Interviewer: The target is regulatory protein RecX from candidate division NC10, or possibly one domain of it: MEQQPQRLRPQGSRDRDLVGSTLDRRTEGRLSRTKASLKAKPPDAAYRVGVRLLTVRDRTRAELARLLAVRGFDRADSQVALDRLQEQGYLDDRRFATTWARSRLRTKPMGSYRLGKELEVKGVEEQLVREVLGDLYEEGEEPAARRAMAGKLSVLGRLPASARTLRVARFLQRRGFSSEMIWRLLHEEQQG

The starting minibinder is: MLTEEDKEFVDEYDENGGEEEYLDNKDDYIDEIDDDDDAEEALKKLKEMEEEYQEYMDIYEKAQ

Computed backbone of the complex, before any changes:
């Protein structure tokens, strides 16, 4: 029922821990227990939280650092945890950028400009973004652009050719394809 | 310091896909807008999506 569980609490001191470090308040009134009040968390707590967050999905170092900060870990503990995760290979920005971007492009075709912006939002460093995009678009944007255009055309109803062209052009521009690519594909569509 | 509500918001937002989901939802909405749709209503919806994302990002700034 609604009233038990949340309240719910098994007894025991665990419920008090949920009160936002309430247990730490007691050290203020006692002898020199500042070490206890300052060290409520185990030495490897940030590392273990990081492992858990990585089981949800792969992440960049920058994203994981932000999530650890929200969880209340200080910078020093977070950096130690992140270094350990990186040394173990559980955190690897190049792997993230390569695998995430490849999968992203497969499921949502877009141009290199937009995919680069999305990688930057994920916290991938600019130089690594350039390297990953260079590999992904080695043969150009055309395969992704054709897939994006075909998908958009399949959902457009019957329209005059000029209206279809305009809507497809705007859509491809939002997907980050270059103007040269867009113009070329639209010219081919009109002739075919 | 962050409140418990702030932490819950970030956790839920992140578990729902975080930044990637925001970008996808915005893109999907823009792709569905018809020329006949009310432009003012569309702009309001887009602004609401952006404000929620900005709240997510602002919480990170407070955590630093």
């Amino acid at each position: 029922m609604e009233q038990q569980p949340q309240r719910l609490r098994p007894q025991g001191s665990r419920d008090r821990d949920l009160v936002g470090s309430t247990l730490d308040r007691r050290t203020e009134g006692r002898l020199s227990r500042t070490k206890a009040s300052l060290k409520a968390k185990p030495p490897d707590a940030a590392y273990r939280v990081g492992v858990r967050l990585l089981t949800v999905r792969d992440r960049t170092r920058a994203e994981l650092a932000r999530l650890l900060a929200v969880r209340g870990f200080d910078r020093a503990d977070s950096q130690v945890a992140l270094d350990r995760l990186q040394e173990q290979g559980y955190l690897d920005d190049r792997r993230f950028a390569t695998t995430w971007a490849r999968s992203r492009l497969r499921t949502k075709p877009m141009g290199s400009y937009r995919l680069g912006k999305e990688l930057e939002v994920k916290g991938v460093e600019e130089q690594l973004v350039r390297e990953v995009l260079g590999d992904l678009y080695e043969e150009g944007e055309e395969p992704a652009a054709r897939r994006a255009m075909a998908g958009k055309l399949s959902v457009l109803g019957r329209l005059p050719a000029s209206a279809r062209t305009l809507r497809v052009a705007r859509f491809l521009q939002r997907r980050g394809f270059s103007s040269e690519m867009i113009w070329r594909l639209l010219h081919e569509e009109q002739q075919g | 310091m962050l409140t418990e509500e702030d932490k819950e918001f970030v956790d839920e937002y992140d578990e729902n896909g975080g930044e990637e989901e925001y970008l996808d939802n915005k893109d999907d909405y823009i792709d569905e807008i018809d020329d006949d749709d009310d432009a003012e209503e569309a702009l309001k919806k887009l602004k609401e999506m952006e404000e929620e994302y900005q709240e997510y990002m602002d919480i990170y700034e407070k955590a630093q």

Designer: Every structure here is computed, and each gain, loss or neutral effect is an estimate rather than a measurement.

Interviewer: What happens with three binder edits together: D to L at position 14, D to Q at position 24 and Y to V at position 53?

Designer: They are predicted to destabilize the complex. In the parent sequence, D14 forms salt bridges with target R57 and R59, D24 pairs with target R104 and K108, and Y53 grazes target V121. The variant has no reliable pose, and we cannot assign that to any one edit.

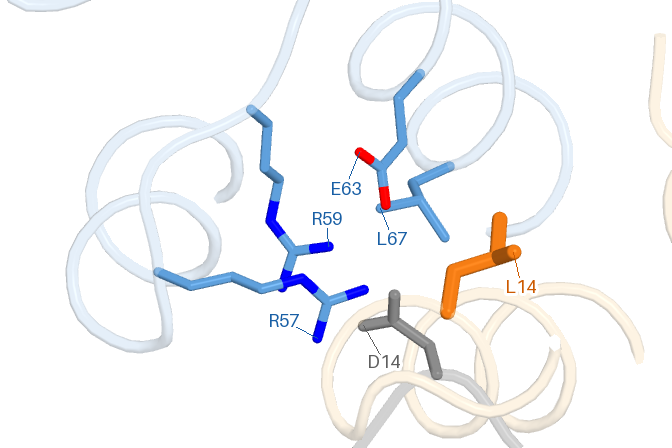
D to L at position 14, overlaid on the parent pose near target R57, R59, E63 and L67, with the old side chain gray, the new one orange and target residues blue. Here and below, any dashes link polar atoms that lie close in one sampled model; the text goes by what most predictions agree on, which may be fewer bonds.

Interviewer: And D to Q at position 24 alone?

Designer: The calculation disfavors it. Again no dependable pose emerges. Glutamine on binder helix 2 lacks the charge to pair with target R104 and K108, which may matter in this parent sequence, but the cause is uncertain.

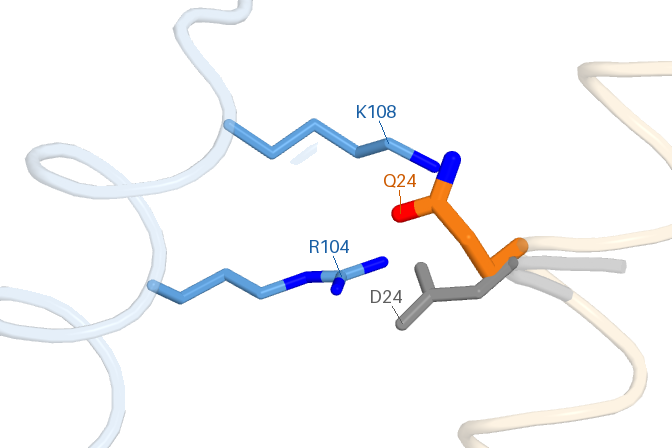
D to Q at position 24, overlaid on the parent pose beside target R104 and K108.

Interviewer: What about E to V at position 20?

Designer: That is predicted to destabilize the complex. Binder E20, also on helix 2, rests against target W100, hydrogen-bonds to it and pairs with target R104 and K122. Valine's side chain can make none of those polar interactions, which may be why the variant finds no convincing pose.

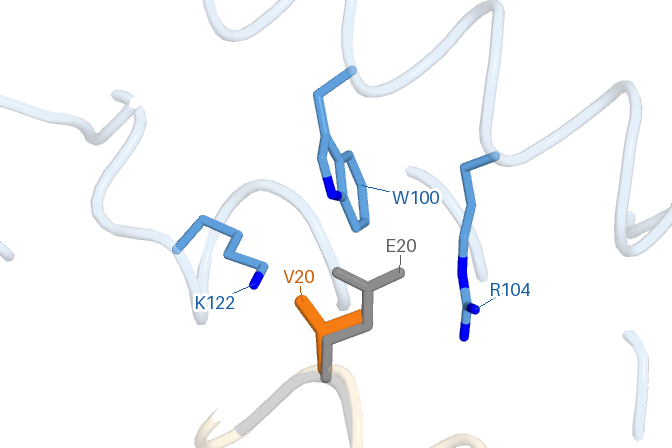
E to V at position 20, overlaid on the parent pose near target W100, R104 and K122.

Interviewer: How does Y to L at position 60 fare?

Designer: It is strongly favored by the calculation and becomes the parent sequence. On binder helix 3, tyrosine lies against target R66, L67 and V70, while leucine keeps only R66. The binder shifts: its E19 trades target R66 and V121 for a salt bridge with K122, its L23 reaches target W100, and its D34 pairs with target R170. The smaller side chain may let helix 2 settle more favorably.

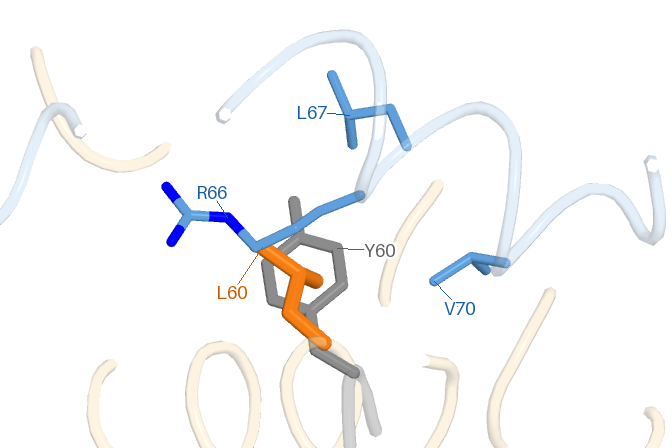
Y to L at position 60, with target R66, L67 and V70.

Interviewer: What does E to M at position 52 do?

Designer: The prediction is essentially unchanged, so the edit is not kept. Neither side chain on binder helix 3 holds a lasting contact with the target. The pose moves and binder E20 stops packing against target W100, at no evident cost.

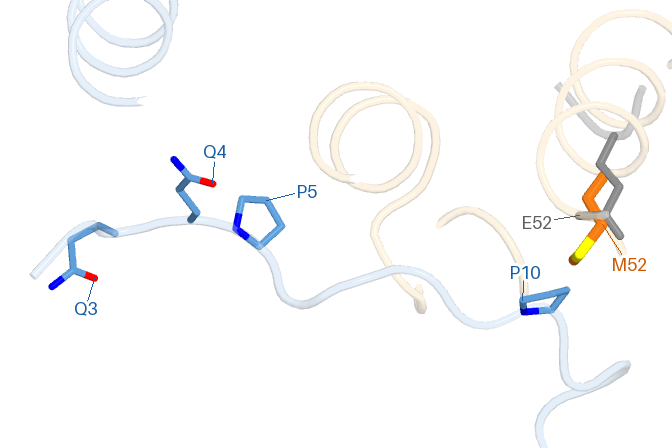
E to M at position 52, with target Q3, Q4, P5 and P10.

Interviewer: Suppose we combine E to F at position 12, Y to F at position 13 and Y to R at position 53?

Designer: That variant is predicted to destabilize the complex greatly. Binder positions 12 and 13, on helix 1, have no consistent target contact before or after, and position 53 loses only a glancing one with target V121. Yet the pose shifts, separating binder E19 from target K122 and binder L23 from target W100, while other contacts form. The effect may be indirect, and no single edit can be blamed.

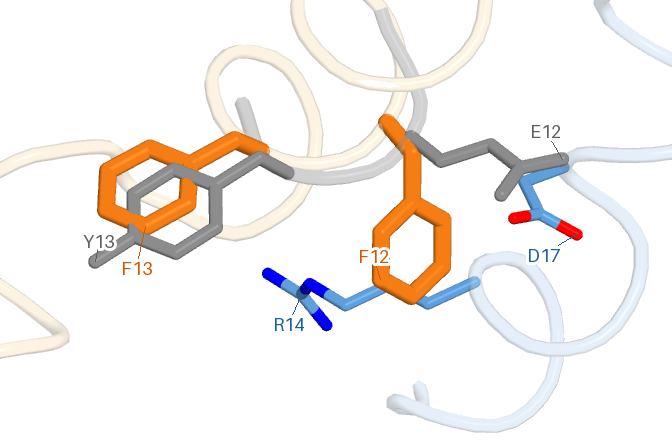
E to F at position 12 and Y to F at position 13, with the old binder overlaid on the new pose near target R14 and D17.

Interviewer: And E to K at position 8?

Designer: The calculation is indifferent, and the parent sequence stays. This site on binder helix 1 has no regular target partner with either residue, which probably explains why reversing its charge is tolerated.

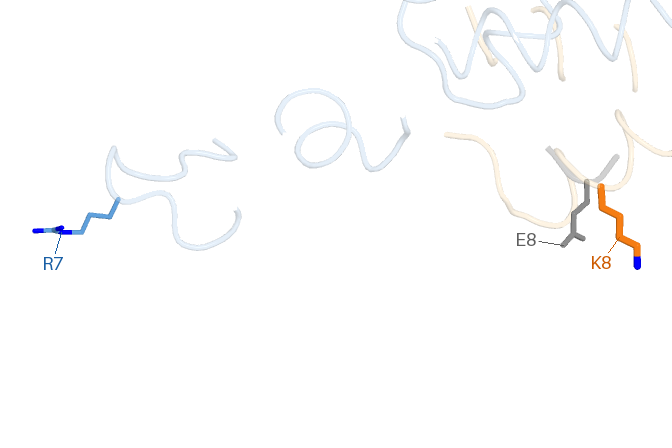
E to K at position 8, with target R7.

Interviewer: What comes of D to E at position 35?

Designer: It is predicted to be neutral and is not retained. On binder helix 2, D35 pairs with target K152 and R167. Glutamate keeps only K152, which binder D34 now also reaches. Preserving the negative charge seems sufficient.

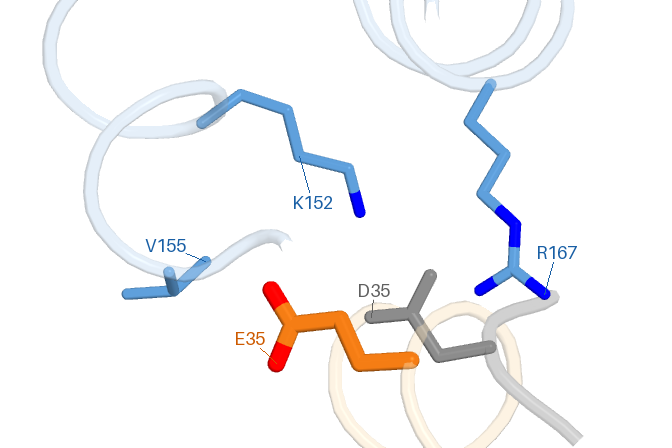
D to E at position 35, with target K152, V155 and R167.

Interviewer: Take E to D at position 20, I to Y at position 30 and D to G at position 36 together. What follows?

Designer: They are predicted to stabilize the complex, and all three enter the parent sequence. Binder D20 keeps the hydrogen bond to target W100 and the salt bridge with K122, though not the packing against W100. Binder Y30 lies against target R174, as isoleucine does, and the loop glycine gives up a faint touch on target R167. Binder D31 gains a salt bridge with target K152, but those to target R170 and R175 disappear. These contacts do not clearly explain the gain, and the credit belongs to the set.

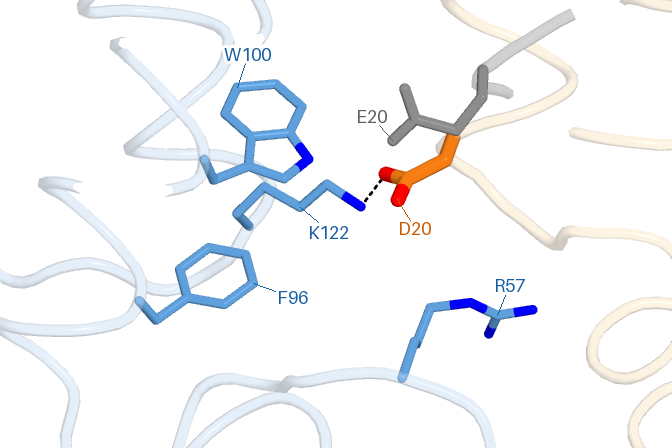
E to D at position 20, with target R57, F96, W100 and K122.

Interviewer: How about V to L at position 10?

Designer: The calculation strongly disfavors it. Both residues on binder helix 1 sit against target V70, but with leucine the pose moves. Binder K7 loses V70, and binder E19 loses target K122. The extra bulk probably fits poorly at this spot.

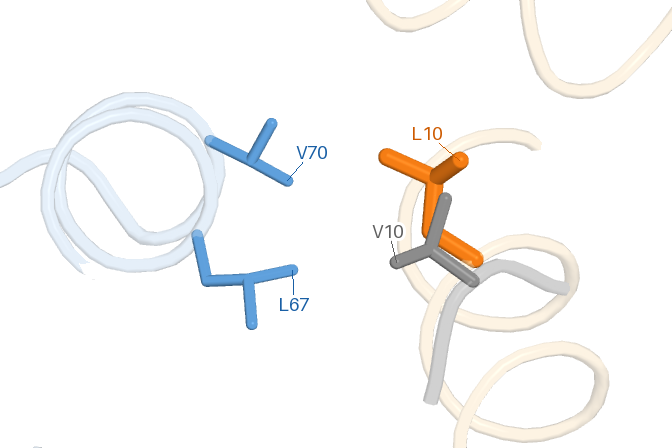
V to L at position 10, with target L67 and V70.

Interviewer: And E to L at position 15?

Designer: No real change is predicted, so it is set aside. This binder helix 1 residue goes from brushing target R14 to brushing target V56, and neither contact seems to contribute much.

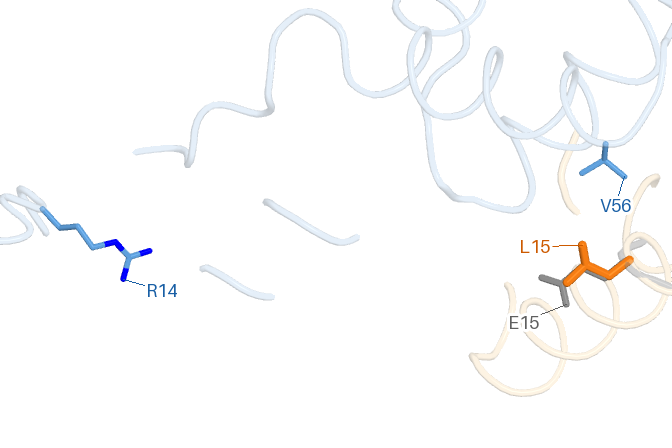
E to L at position 15, with target R14 and V56.

Interviewer: What if E to L at position 15 comes with L to F at position 23 and Y to F at position 53?

Designer: The combination comes out about level, and the parent sequence stands. Binder F23 keeps leucine's contacts with target W100 and E118 and adds V121 and K122. Binder L15 has no stable partner, and F53 still only skims target V121. Binder E19 also approaches the like-charged target E63, possibly offsetting the broader packing.

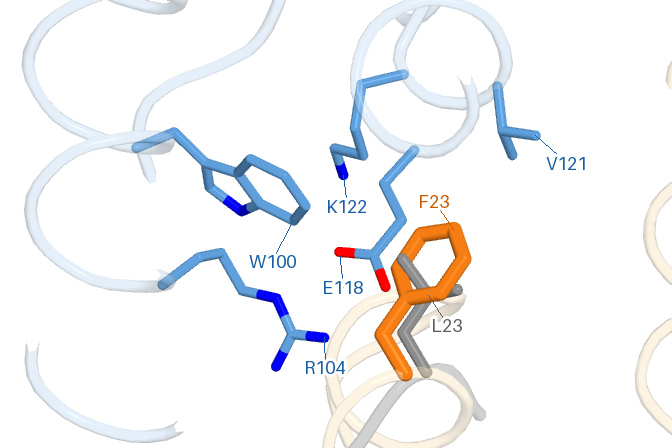
L to F at position 23, with target W100, R104, E118, V121 and K122.

Interviewer: What happens with D to R at position 24?

Designer: It is neither favored nor disfavored, and is not adopted. Binder D24 has a salt bridge with target R104 and a backbone hydrogen bond with target K108. Arginine instead leans on target W100 in a shifted pose, where binder G17 gains a backbone hydrogen bond with target R57. New contacts may compensate for the lost ones. Glutamine is disfavored in a different parent sequence, so the need for an acid here appears to depend on context.

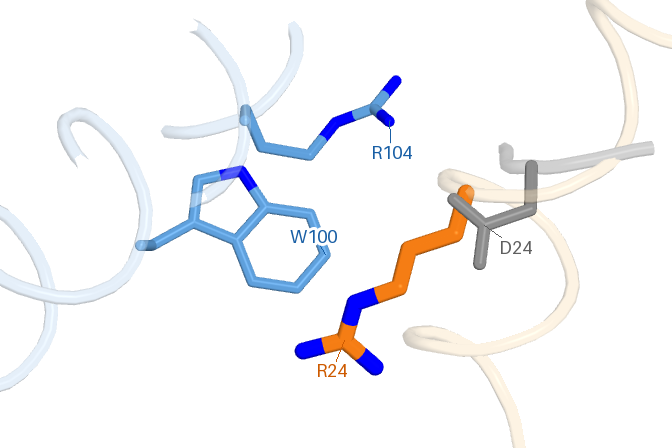
D to R at position 24, with target W100 and R104.

Interviewer: And N to T at position 16?

Designer: Predicted stability stays much the same, as does the parent sequence. Neither residue on binder helix 1 engages the target steadily. Contacts elsewhere are exchanged without net effect: binder L23, for instance, leaves target E118 and gains a backbone hydrogen bond with target R104.

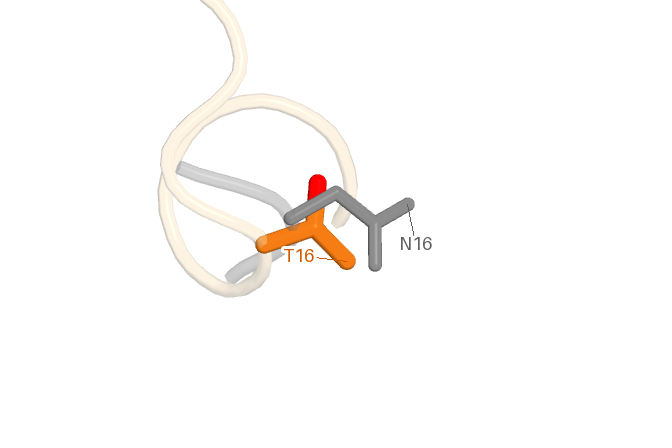
N to T at position 16, with no target residue close enough to show.

Interviewer: What about E to D at position 61?

Designer: The calculation finds little difference, and the edit is dropped. Both acids on binder helix 3 lack a persistent target contact. Binder D20 loses its hydrogen bond to target W100, as it does in the previous variant, suggesting that this bond alone is dispensable.

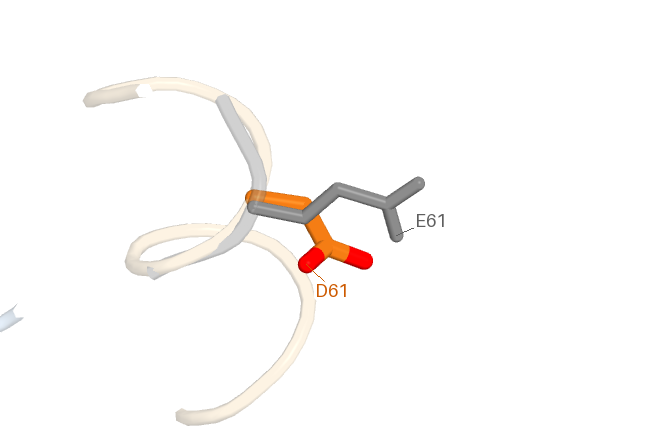
E to D at position 61, with no target residue close enough to show.

Interviewer: How does E to S at position 19 turn out?

Designer: It is predicted to leave stability about where it is, so E19 remains. On binder helix 2, glutamate packs and forms a salt bridge with target K122. Serine hydrogen-bonds to the same lysine, so a neutral polar partner seems adequate.

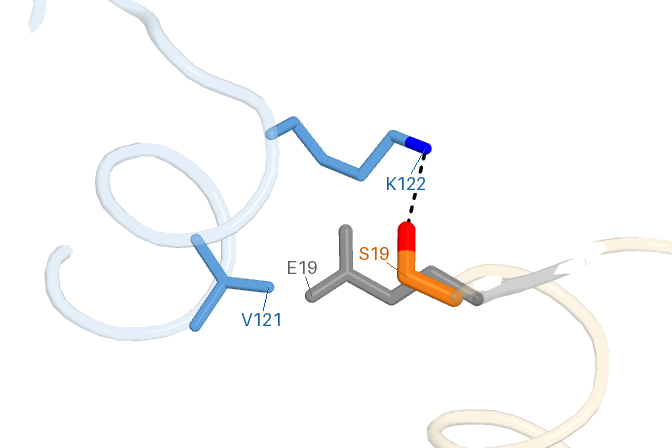
E to S at position 19, with target V121 and K122.

Interviewer: And D to T at position 14?

Designer: This edit is disfavored by the calculation. Binder D14, on helix 1, has salt bridges with target R57 and R59 and a backbone hydrogen bond with R57, despite lying near the acidic target E63. Threonine merely grazes target L67. Binder E19 takes up R57, but that apparently cannot replace an acid serving both arginines.

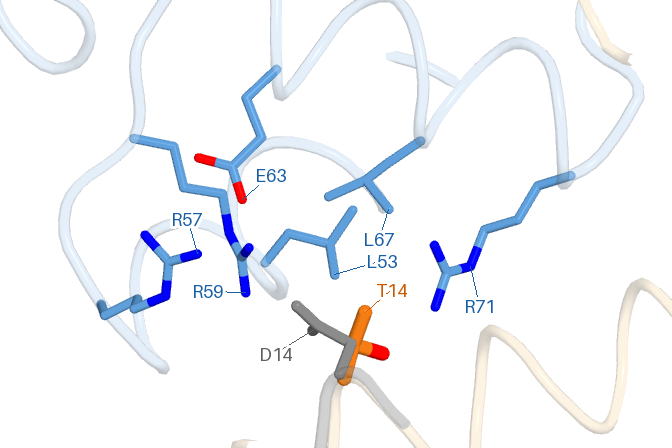
D to T at position 14, with target L53, R57, R59, E63, L67 and R71.

Interviewer: What does D to L at position 35 do?

Designer: The prediction is that it destabilizes the complex. Salt bridges with target K152 and R167 give way to a light touch on target L156. The pose shifts, and binder D31 comes off target F171. Since glutamate is tolerated here, the lost charge is the likely reason.

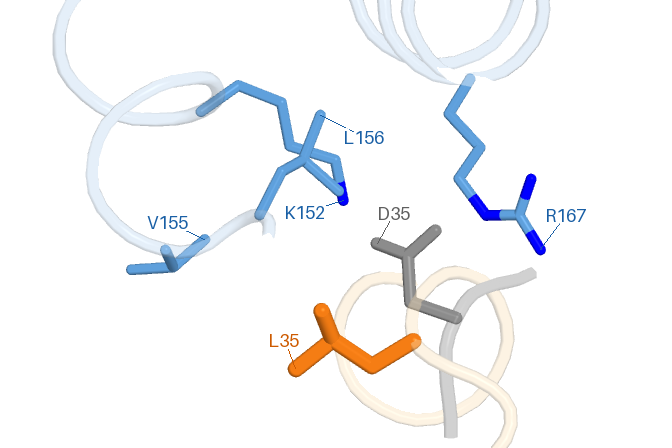
D to L at position 35, with target K152, V155, L156 and R167.

Interviewer: Which design is best overall?

Designer: It carries Y to L at position 60, E to D at position 20, I to Y at position 30 and D to G at position 36. It is predicted to form a far more stable complex than the starting design, with a confidently modelled interface.

Its sequence is: MLTEEDKEFVDEYDENGGEDEYLDNKDDYYDEIDDGDDAEEALKKLKEMEEEYQEYMDILEKAQ

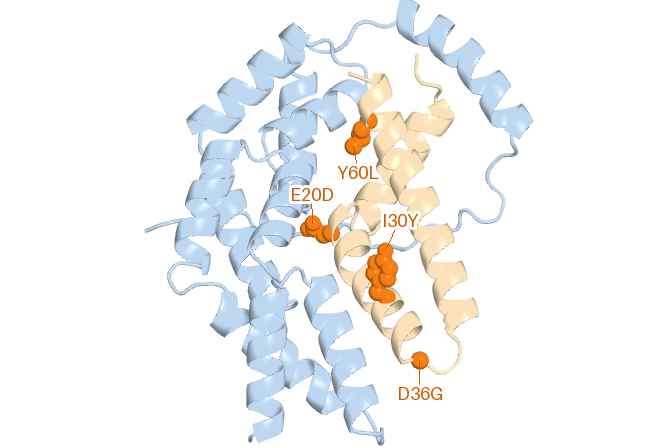
The final complex, with the target pale blue, the binder pale orange and side chains that differ from the start shown as orange spheres.

Interviewer: What does this target want from a binder?

Designer: The predictions favor an acidic face against its many arginines and lysines. The clearest cases are binder position 14, where aspartate meets target R57 and R59, and position 35, where either acid reaches target K152. Position 20 suits an acid near target W100 and K122. Binder D11, D27, D28, D31 and D34 add modelled salt bridges, though none is edited individually. Position 19 accepts serine, and position 24 accepts arginine in the later parent sequence.

For packing, the predictions favor modest size near the target helix bearing R66 and V70: valine at binder position 10 and leucine at 60. Binder L23 covers target W100, and Y30 rests on target R174, although that tyrosine is favored only as part of a set.

They argue against leucine at binder position 10, tyrosine at 60, and uncharged replacements at 14, 20 or 35. Single edits at the edge of the interface or away from it bring no predicted gain, and combining such edits can disrupt the pose.